The starting design is a nanobody (VHH) modelled against a cupin domain from Pseudonocardia, where it lies across several strands and their adjoining loops.

Target sequence: MSDDVRIDGFVRHRGGPDGSGLLLSSANVPEIQNCLGVATVPEGVVAERETVHVTGEVMYVAAGSGELRKRGESLPFRQGDAIFIPAGEWHSLANTGTGDLVSVFSFPHPARPVSESRPAG

Starting binder sequence: QVQLVESGGGLVQAGGSLRLSCAASESTFIDDIMGWFRQAPGPEREFVATITSDDIEIYYRNSVKGRFTISRDNAKNTVYLQMNNMKPEDTAVYYCAAAPDEFSFRAEEFQYWGQGTQVTVSS

In silico complex, binder last:
């Protein structure tokens, strides 16, 4: 169950028990220009496909470790890392650590931007 | 109120295949992330697979990747799990689940659940 507190245009969103998903977006802040979310990916969960977005993406790794994968390459990351993913770059994310991978992400877009997927190579 | 109804469970020999279906009672299905979880003897429902509402992103538990395929048919408000090359460790009650947030992966993040369907893999 989520709960938004609003004071003079400021919005504080407090999500459900786990606090995952889009926390701030055009869904609760109509004028927003950059959405913000949290994803918690359990140990051993992997993306089937590579994804690409029409905008860039920034991420901060709040807990755990993993890999950002693109065909033929991978970029390991861990807690405390910040990651930029350029618009138009095919990628996937894998939790390669123990325990949950918790990331904070943002797009320069009011909500999830237009995206495509393809089979991972 | 969304209701999810699983079907297709049963007994299968190791190496065999089984297809599960999950029908949603209301059209709000098209806006939800859908997933399959399973529970073997033990305390926790284990993530198996999720598929986003636009089917752009699909995630698997690593131990089922390559053997299981999740898919959805939004016209029929139905999600499927095709299970191939099944192993005894796949024996569990399989649950269909739905959540409105496309970034949901843990059982606690899913708001709607089916009653479960038993899948048993004999060696």
């Amino acid at each position: 169950m989520s709960d938004d507190v609003r004071i003079d245009g400021f919005v504080r969103h407090r999500g459900g028990p786990d606090g995952s998903g889009l926390l701030l977006s055009s869904a609760n802040v109509p004028e927003i220009q950059n959405c913000l979310g949290v994803a918690t990916v359990p140990e051993g969960v992997v993306a089937e496909r590579e994804t690409v977005h029409v905008t860039g993406e920034v991420m901060y790794v709040a807990a755990g470790s993993g890999e950002l994968r693109k065909r033929g390459e991978s970029l390991p990351f861990r807690q405390g890392d910040a990651i930029f993913i350029p618009a138009g770059e095919w990628h996937s994310l894998a939790n390669t650590g123990t325990g949950d991978l918790v990331s904070v992400f943002s797009f320069p877009h009011p909500a999830r931007p237009v995206s495509e997927s393809r089979p991972a190579g | 109120q969304v209701q999810l109804v699983e079907s297709g469970g049963g007994l299968v020999q190791a190496g065999g295949s089984l297809r599960l279906s999950c029908a949603a009672s209301e059209s709000t299905f098209i806006d939800d992330i859908m997933g399959w979880f399973r529970q073997a003897p033990g305390p926790e429902r284990e993530f198996v697979a999720t598929i986003t509402s636009d089917d752009i992103e699909i995630y698997y538990r690593n131990s089922v990747k390559g053997r299981f395929t999740i898919s959805r048919d939004n016209a029929k408000n139905t999600v499927y799990l095709q299970m191939n090359n099944m192993k005894p460790e796949d024996t569990a009650v399989y649950y269909c689940a739905a959540a409105p947030d496309e970034f949901s992966f843990r059982a606690e993040e899913f708001q709607y659940w089916g009653q479960g369907t038993q899948v048993t893999v004999s060696s």

Residues are numbered sequentially along each chain, not by an antibody scheme. All structures and effects on binding described here are computed rather than measured.

The binder's CDR2 and neighbouring framework run alongside target residues Gly44 to Arg49, with Ile58, Tyr60 and Asn62 of the binder pairing backbone to backbone with that stretch. Its Asp54 and Glu57 form salt bridges with the target's Arg112, while CDR3 covers the target surface around Asp18, Gly21, Leu22, Thr40 and Pro42. Each variant is compared with its parent, the best design up to that point.

The predicted grip of the F103Y variant on the target tightens. In CDR3, the new tyrosine rests against the target's Gly21, Leu22 and Phe105 just as the phenylalanine does, and the binder's own Phe105 gains contact with target Thr40. The added hydroxyl has no evident partner, so the contacts do not clearly explain the gain. F103Y is carried forward.

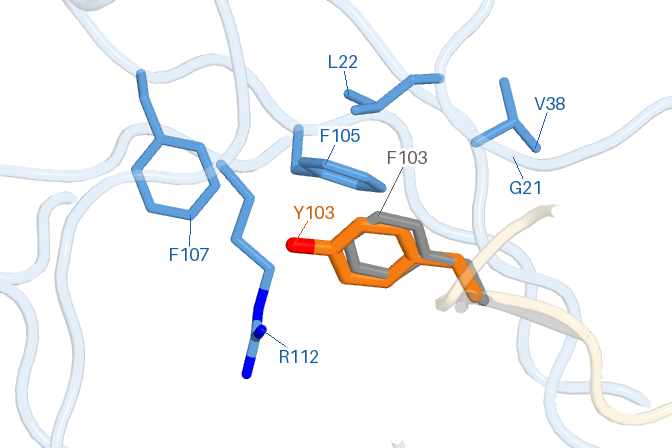
F103Y is shown with the old side chain in gray, the new one in orange and target residues, including Gly21, Leu22 and Phe105, in blue. Dashes in these pictures mark polar contacts in a single prediction; some don't hold up in repeat predictions, and the text doesn't count them.

A change is made at the same position, Y103M, and the computed outcome is a steep decline in binding. The variant cannot be placed reliably on the target. A flexible methionine probably cannot replace the flat ring that lies against target Gly21, Leu22 and Phe105, and Tyr103 stays.

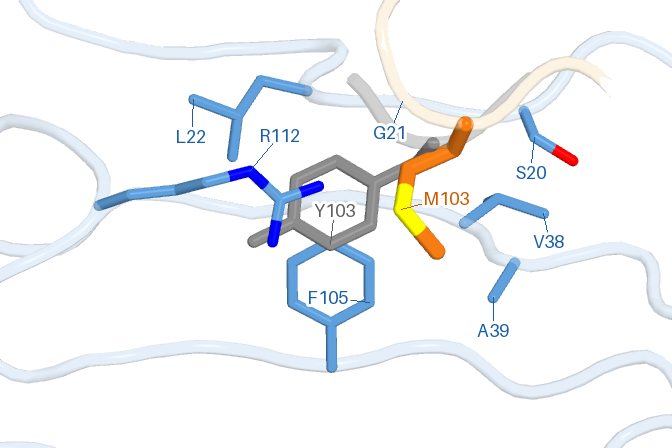
Y103M is shown near target Gly21, Leu22 and Phe105.

Assessed for binding, the R106S variant is predicted to hold far less strongly than the parent. Arg106 in CDR3 hydrogen-bonds to the backbone of target Asp18 and lies against Thr40 and Pro42. Serine is presumably too short to span this surface, and it also lacks the charge. No dependable binding arrangement emerges, so arginine is retained.

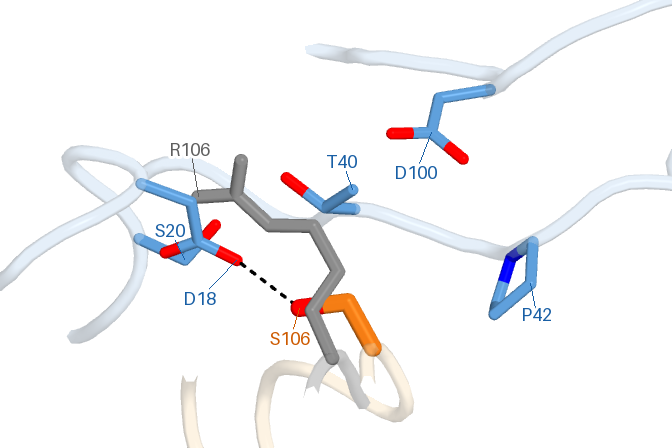
R106S is shown with target Asp18, Thr40, Pro42 and Asp100.

With E109T, the modelled grip tightens. The parent's Glu109, in CDR3, hydrogen-bonds to target Ser20 but also presses against the acidic Asp18, whereas threonine only grazes the target's Pro17 and Asp18. Relief of charge repulsion is a plausible cause, although contacts also shift elsewhere, including loss of the salt bridge from binder Asp54 to target Arg112. E109T joins the parent.

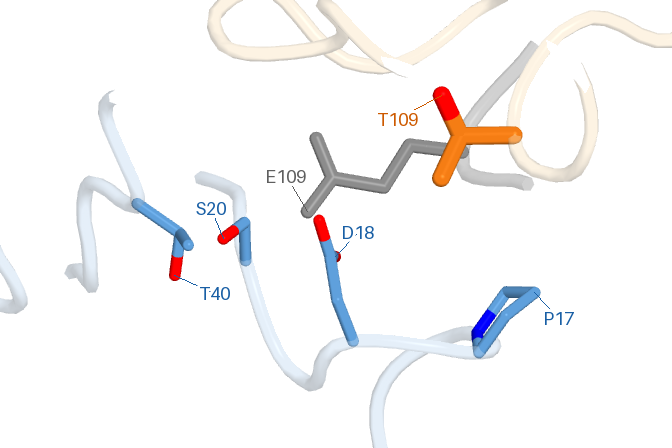
E109T is shown beside target Pro17, Asp18 and Ser20.

The mutation T109V brings a predicted decline in binding. Valine has nearly the shape of threonine, with a methyl in place of the hydroxyl, and it makes fuller contact with target Asp18. A wholly nonpolar side chain may be a poor neighbour for that carboxylate. Thr109 is kept.

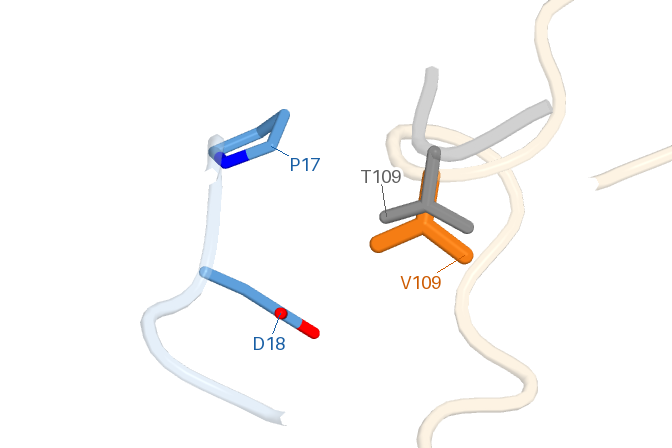
T109V is shown beside target Pro17 and Asp18.

The R106F variant is expected to bind much less strongly than the parent. In this parent, Arg106 touches target Pro42 and forms a salt bridge with target Asp100, but with phenylalanine the binder finds no convincing placement. Bulk alone seems no substitute for a long, positively charged side chain, and the mutation is dropped.

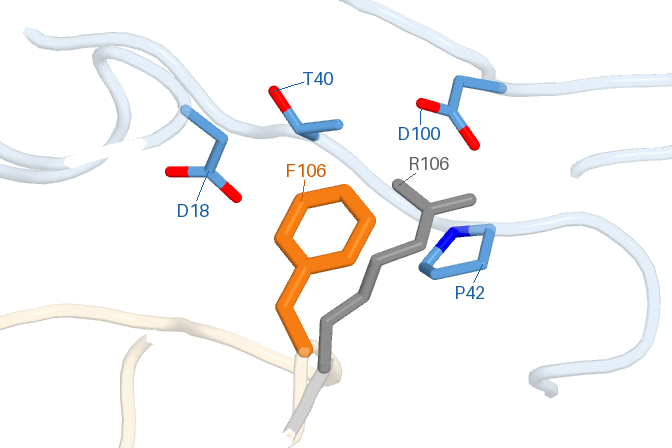
R106F is laid onto the parent's pose, with target Asp18, Thr40, Pro42 and Asp100.

The computed grip of the E102S variant loosens sharply. Glu102 in CDR3 forms a salt bridge with target Arg112, while serine keeps no lasting contact with the target. The binder gains hydrogen bonds from Tyr103 to target Thr40 and from Ser104 to target Asp18, but these apparently cannot make up for the missing charge pair. Glu102 remains.

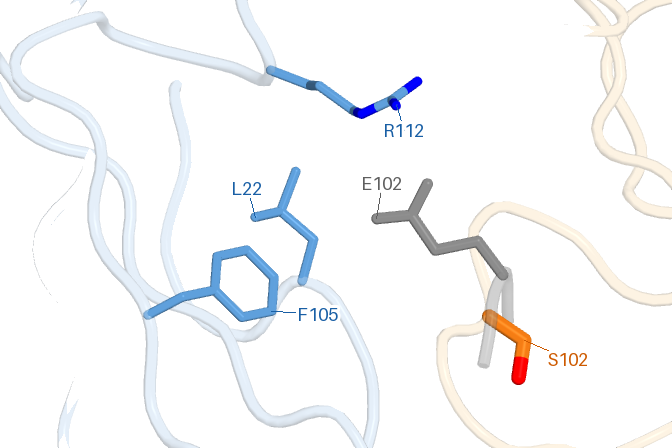
E102S is shown with target Leu22, Phe105 and Arg112.

A change is made in CDR2, I56F, and the predicted outcome is a decline. Isoleucine lies along target Ser115, Glu116 and Ser117. Phenylalanine keeps these contacts and reaches target Thr51 and Arg112 as well, while contacts elsewhere rearrange, with binder Lys65 leaving target Val46. The larger ring may shift how the binder sits, so that touching more of the target need not mean a better fit. Ile56 is retained.

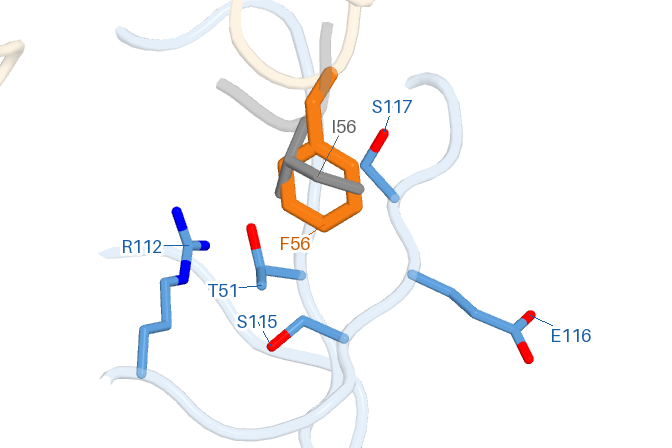
I56F is shown among target Thr51, Arg112, Ser115, Glu116 and Ser117.

When the binder's F105L variant is assessed, it is predicted to bind more strongly than the parent. The CDR3 phenylalanine spreads over target Thr40, Val41, Pro42 and Val45. Leucine keeps the packing against Pro42 and gains a backbone-to-backbone hydrogen bond with Thr40, suggesting that it lets the main chains draw closer. F105L is carried forward.

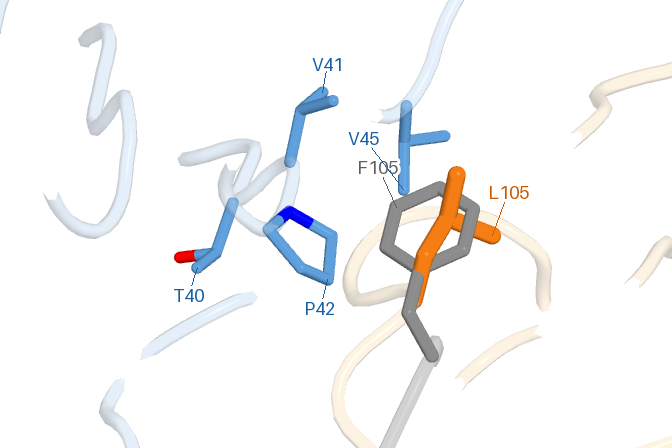
The binder's F105L is shown with target Thr40, Val41, Pro42 and Val45.

The modelled grip of the T109D variant loosens. Threonine now rests against target Asp18, and aspartate puts a negative charge beside that same residue. The salt bridge from binder Glu102 to target Arg112 is also lost. Repulsion is a likely contributor, consistent with the earlier benefit of removing glutamate here, and Thr109 stays.

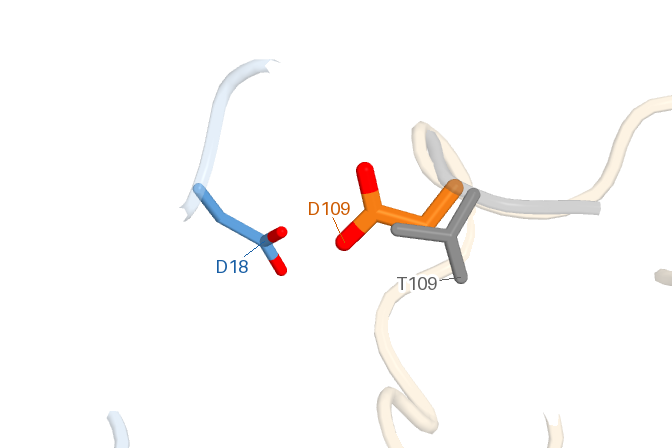
T109D is shown next to target Asp18.

The binder is given L105I, and the outcome is a large fall in predicted binding. Isoleucine still touches target Pro42 but lacks leucine's backbone hydrogen bond with target Thr40. Because isoleucine branches next to the main chain, it may obstruct the close approach that this bond needs. Leu105 is kept.

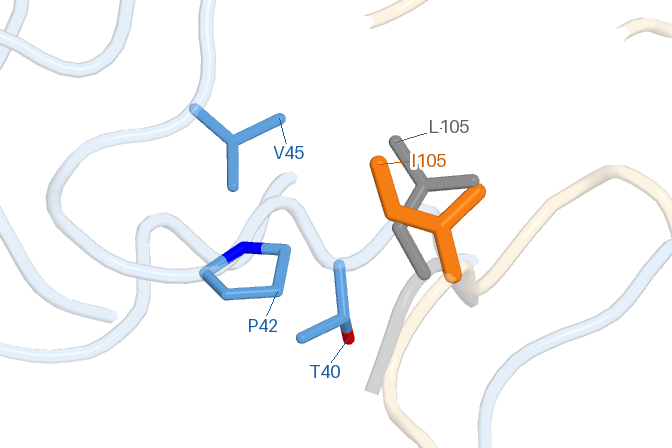
L105I is shown with target Thr40, Pro42 and Val45.

The Y59F variant is computed to bind about as strongly as the parent. Either ring at this CDR2 position lies against target Val45 and Ala47, and phenylalanine also meets Val46. The hydroxyl appears to contribute little, and with no clear gain the parent keeps Tyr59.

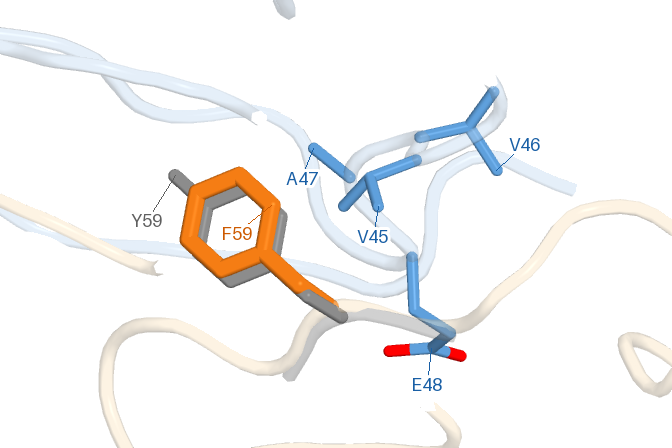
Y59F is shown along target Val45, Val46 and Ala47.

With S104T, the predicted grip loosens. Threonine preserves the hydrogen bond from this CDR3 position to target Asp18 and adds packing against Asp18 and Ser20, yet binder Glu102 loses its salt bridge with target Arg112. The extra methyl may nudge the loop out of position. Ser104 remains.

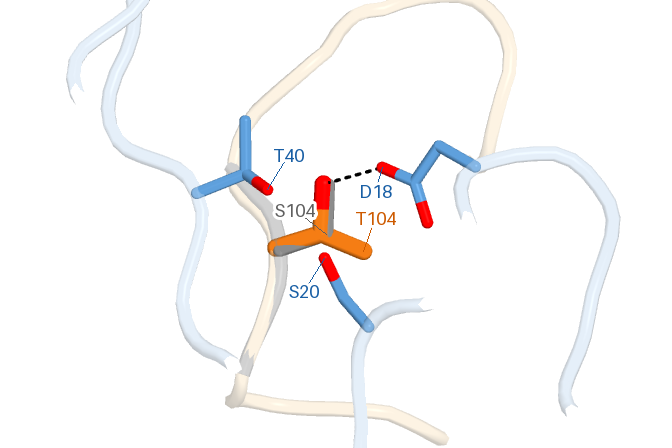
S104T is shown with target Asp18, Ser20 and Thr40.

The mutation R106K leaves modelled binding essentially unchanged. Lysine retains arginine's packing against target Thr40 and its salt bridge with Asp100, though not the one with Asp18. Set beside the serine and phenylalanine variants, this suggests that a positive charge on a long side chain is what matters. Arg106 stays in the parent.

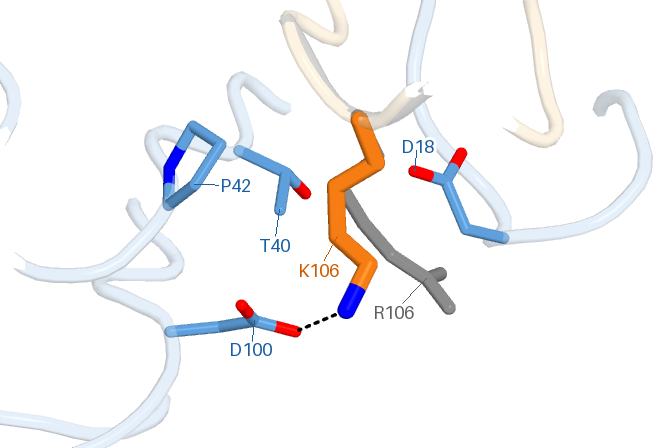
R106K is shown with target Asp18, Thr40 and Asp100.

Assessed against the current parent, the reversion Y103F is predicted to bind about equally well. Phenylalanine keeps the contacts with target Ser20, Gly21, Leu22 and Phe105 and the backbone bond to Thr40, and it also touches target Arg112. The earlier advantage of tyrosine does not show in this background, which points to the ring as the essential feature. Tyr103 is retained.

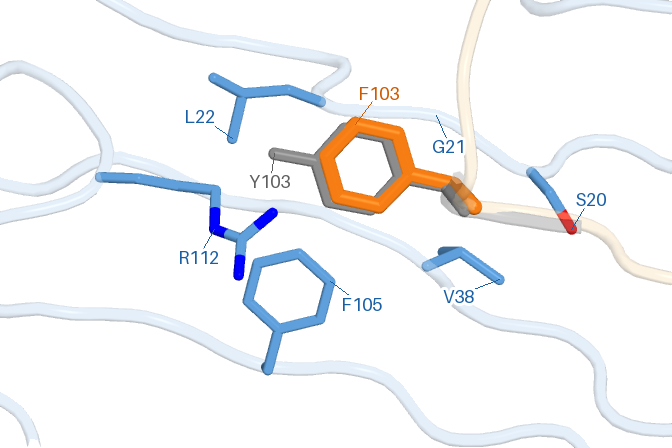
Y103F is shown among target Ser20, Gly21, Leu22, Phe105 and Arg112.

The expected grip of the Y59P variant loosens. Where tyrosine lies against target Val45 and Ala47, proline only brushes that stretch, and binder Ile56 loses its backbone hydrogen bond to target Arg49. Loss of the aromatic ring and proline's constraint on the backbone could both contribute. The mutation is not adopted.

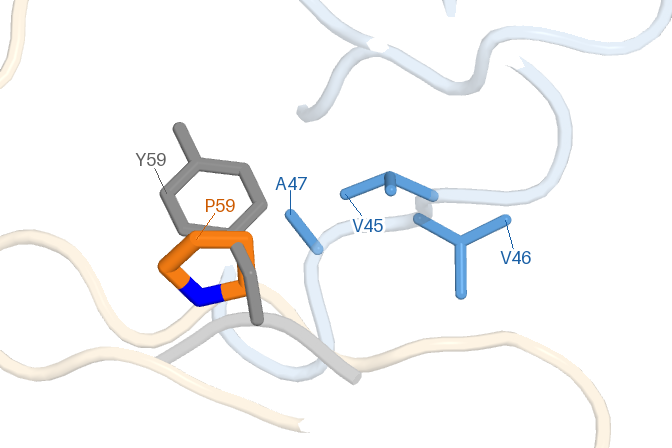
Y59P is shown along target Val45, Val46 and Ala47.

The best design overall carries F103Y, F105L and E109T, all in CDR3. It is predicted to bind far better than the starting design, although confidence in its modelled interface is only moderate.

Final binder sequence: QVQLVESGGGLVQAGGSLRLSCAASESTFIDDIMGWFRQAPGPEREFVATITSDDIEIYYRNSVKGRFTISRDNAKNTVYLQMNNMKPEDTAVYYCAAAPDEYSLRAETFQYWGQGTQVTVSS

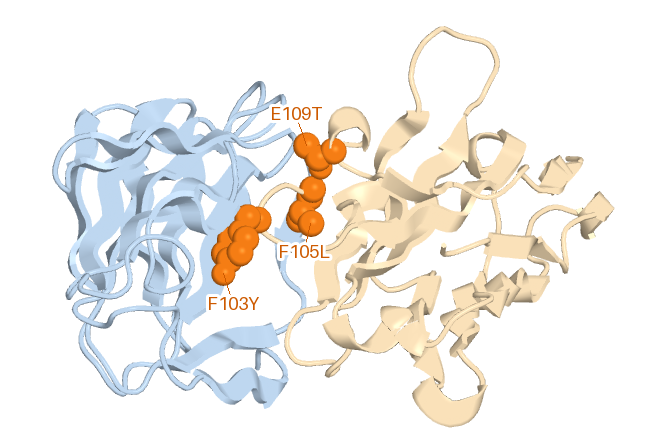
The whole final complex is shown with the target in pale blue, the binder in pale orange and the side chains changed by F103Y, F105L and E109T as orange spheres.

Against this target, the predictions favor a CDR3 that matches the local charges. That means a glutamate at binder position 102 for target Arg112, and arginine or lysine at 106 for target Asp100. Beside target Asp18 they favor small, neutral, polar side chains, with serine at binder position 104 and threonine at 109. Binder position 103 calls for an aromatic ring over target Gly21, Leu22 and Phe105, and 105 does best with leucine, whose backbone pairs with target Thr40. In CDR2, isoleucine at 56 and an aromatic ring at 59 flank the backbone pairing with the target's Gly44 to Glu48 stretch, which is present in both the starting and final designs. The predictions argue most strongly against removing the binder's charges at 102 and 106 or its ring at 103, and against isoleucine at 105. They also disfavor an acid or valine at 109, added bulk at 56 or 104, and proline at 59.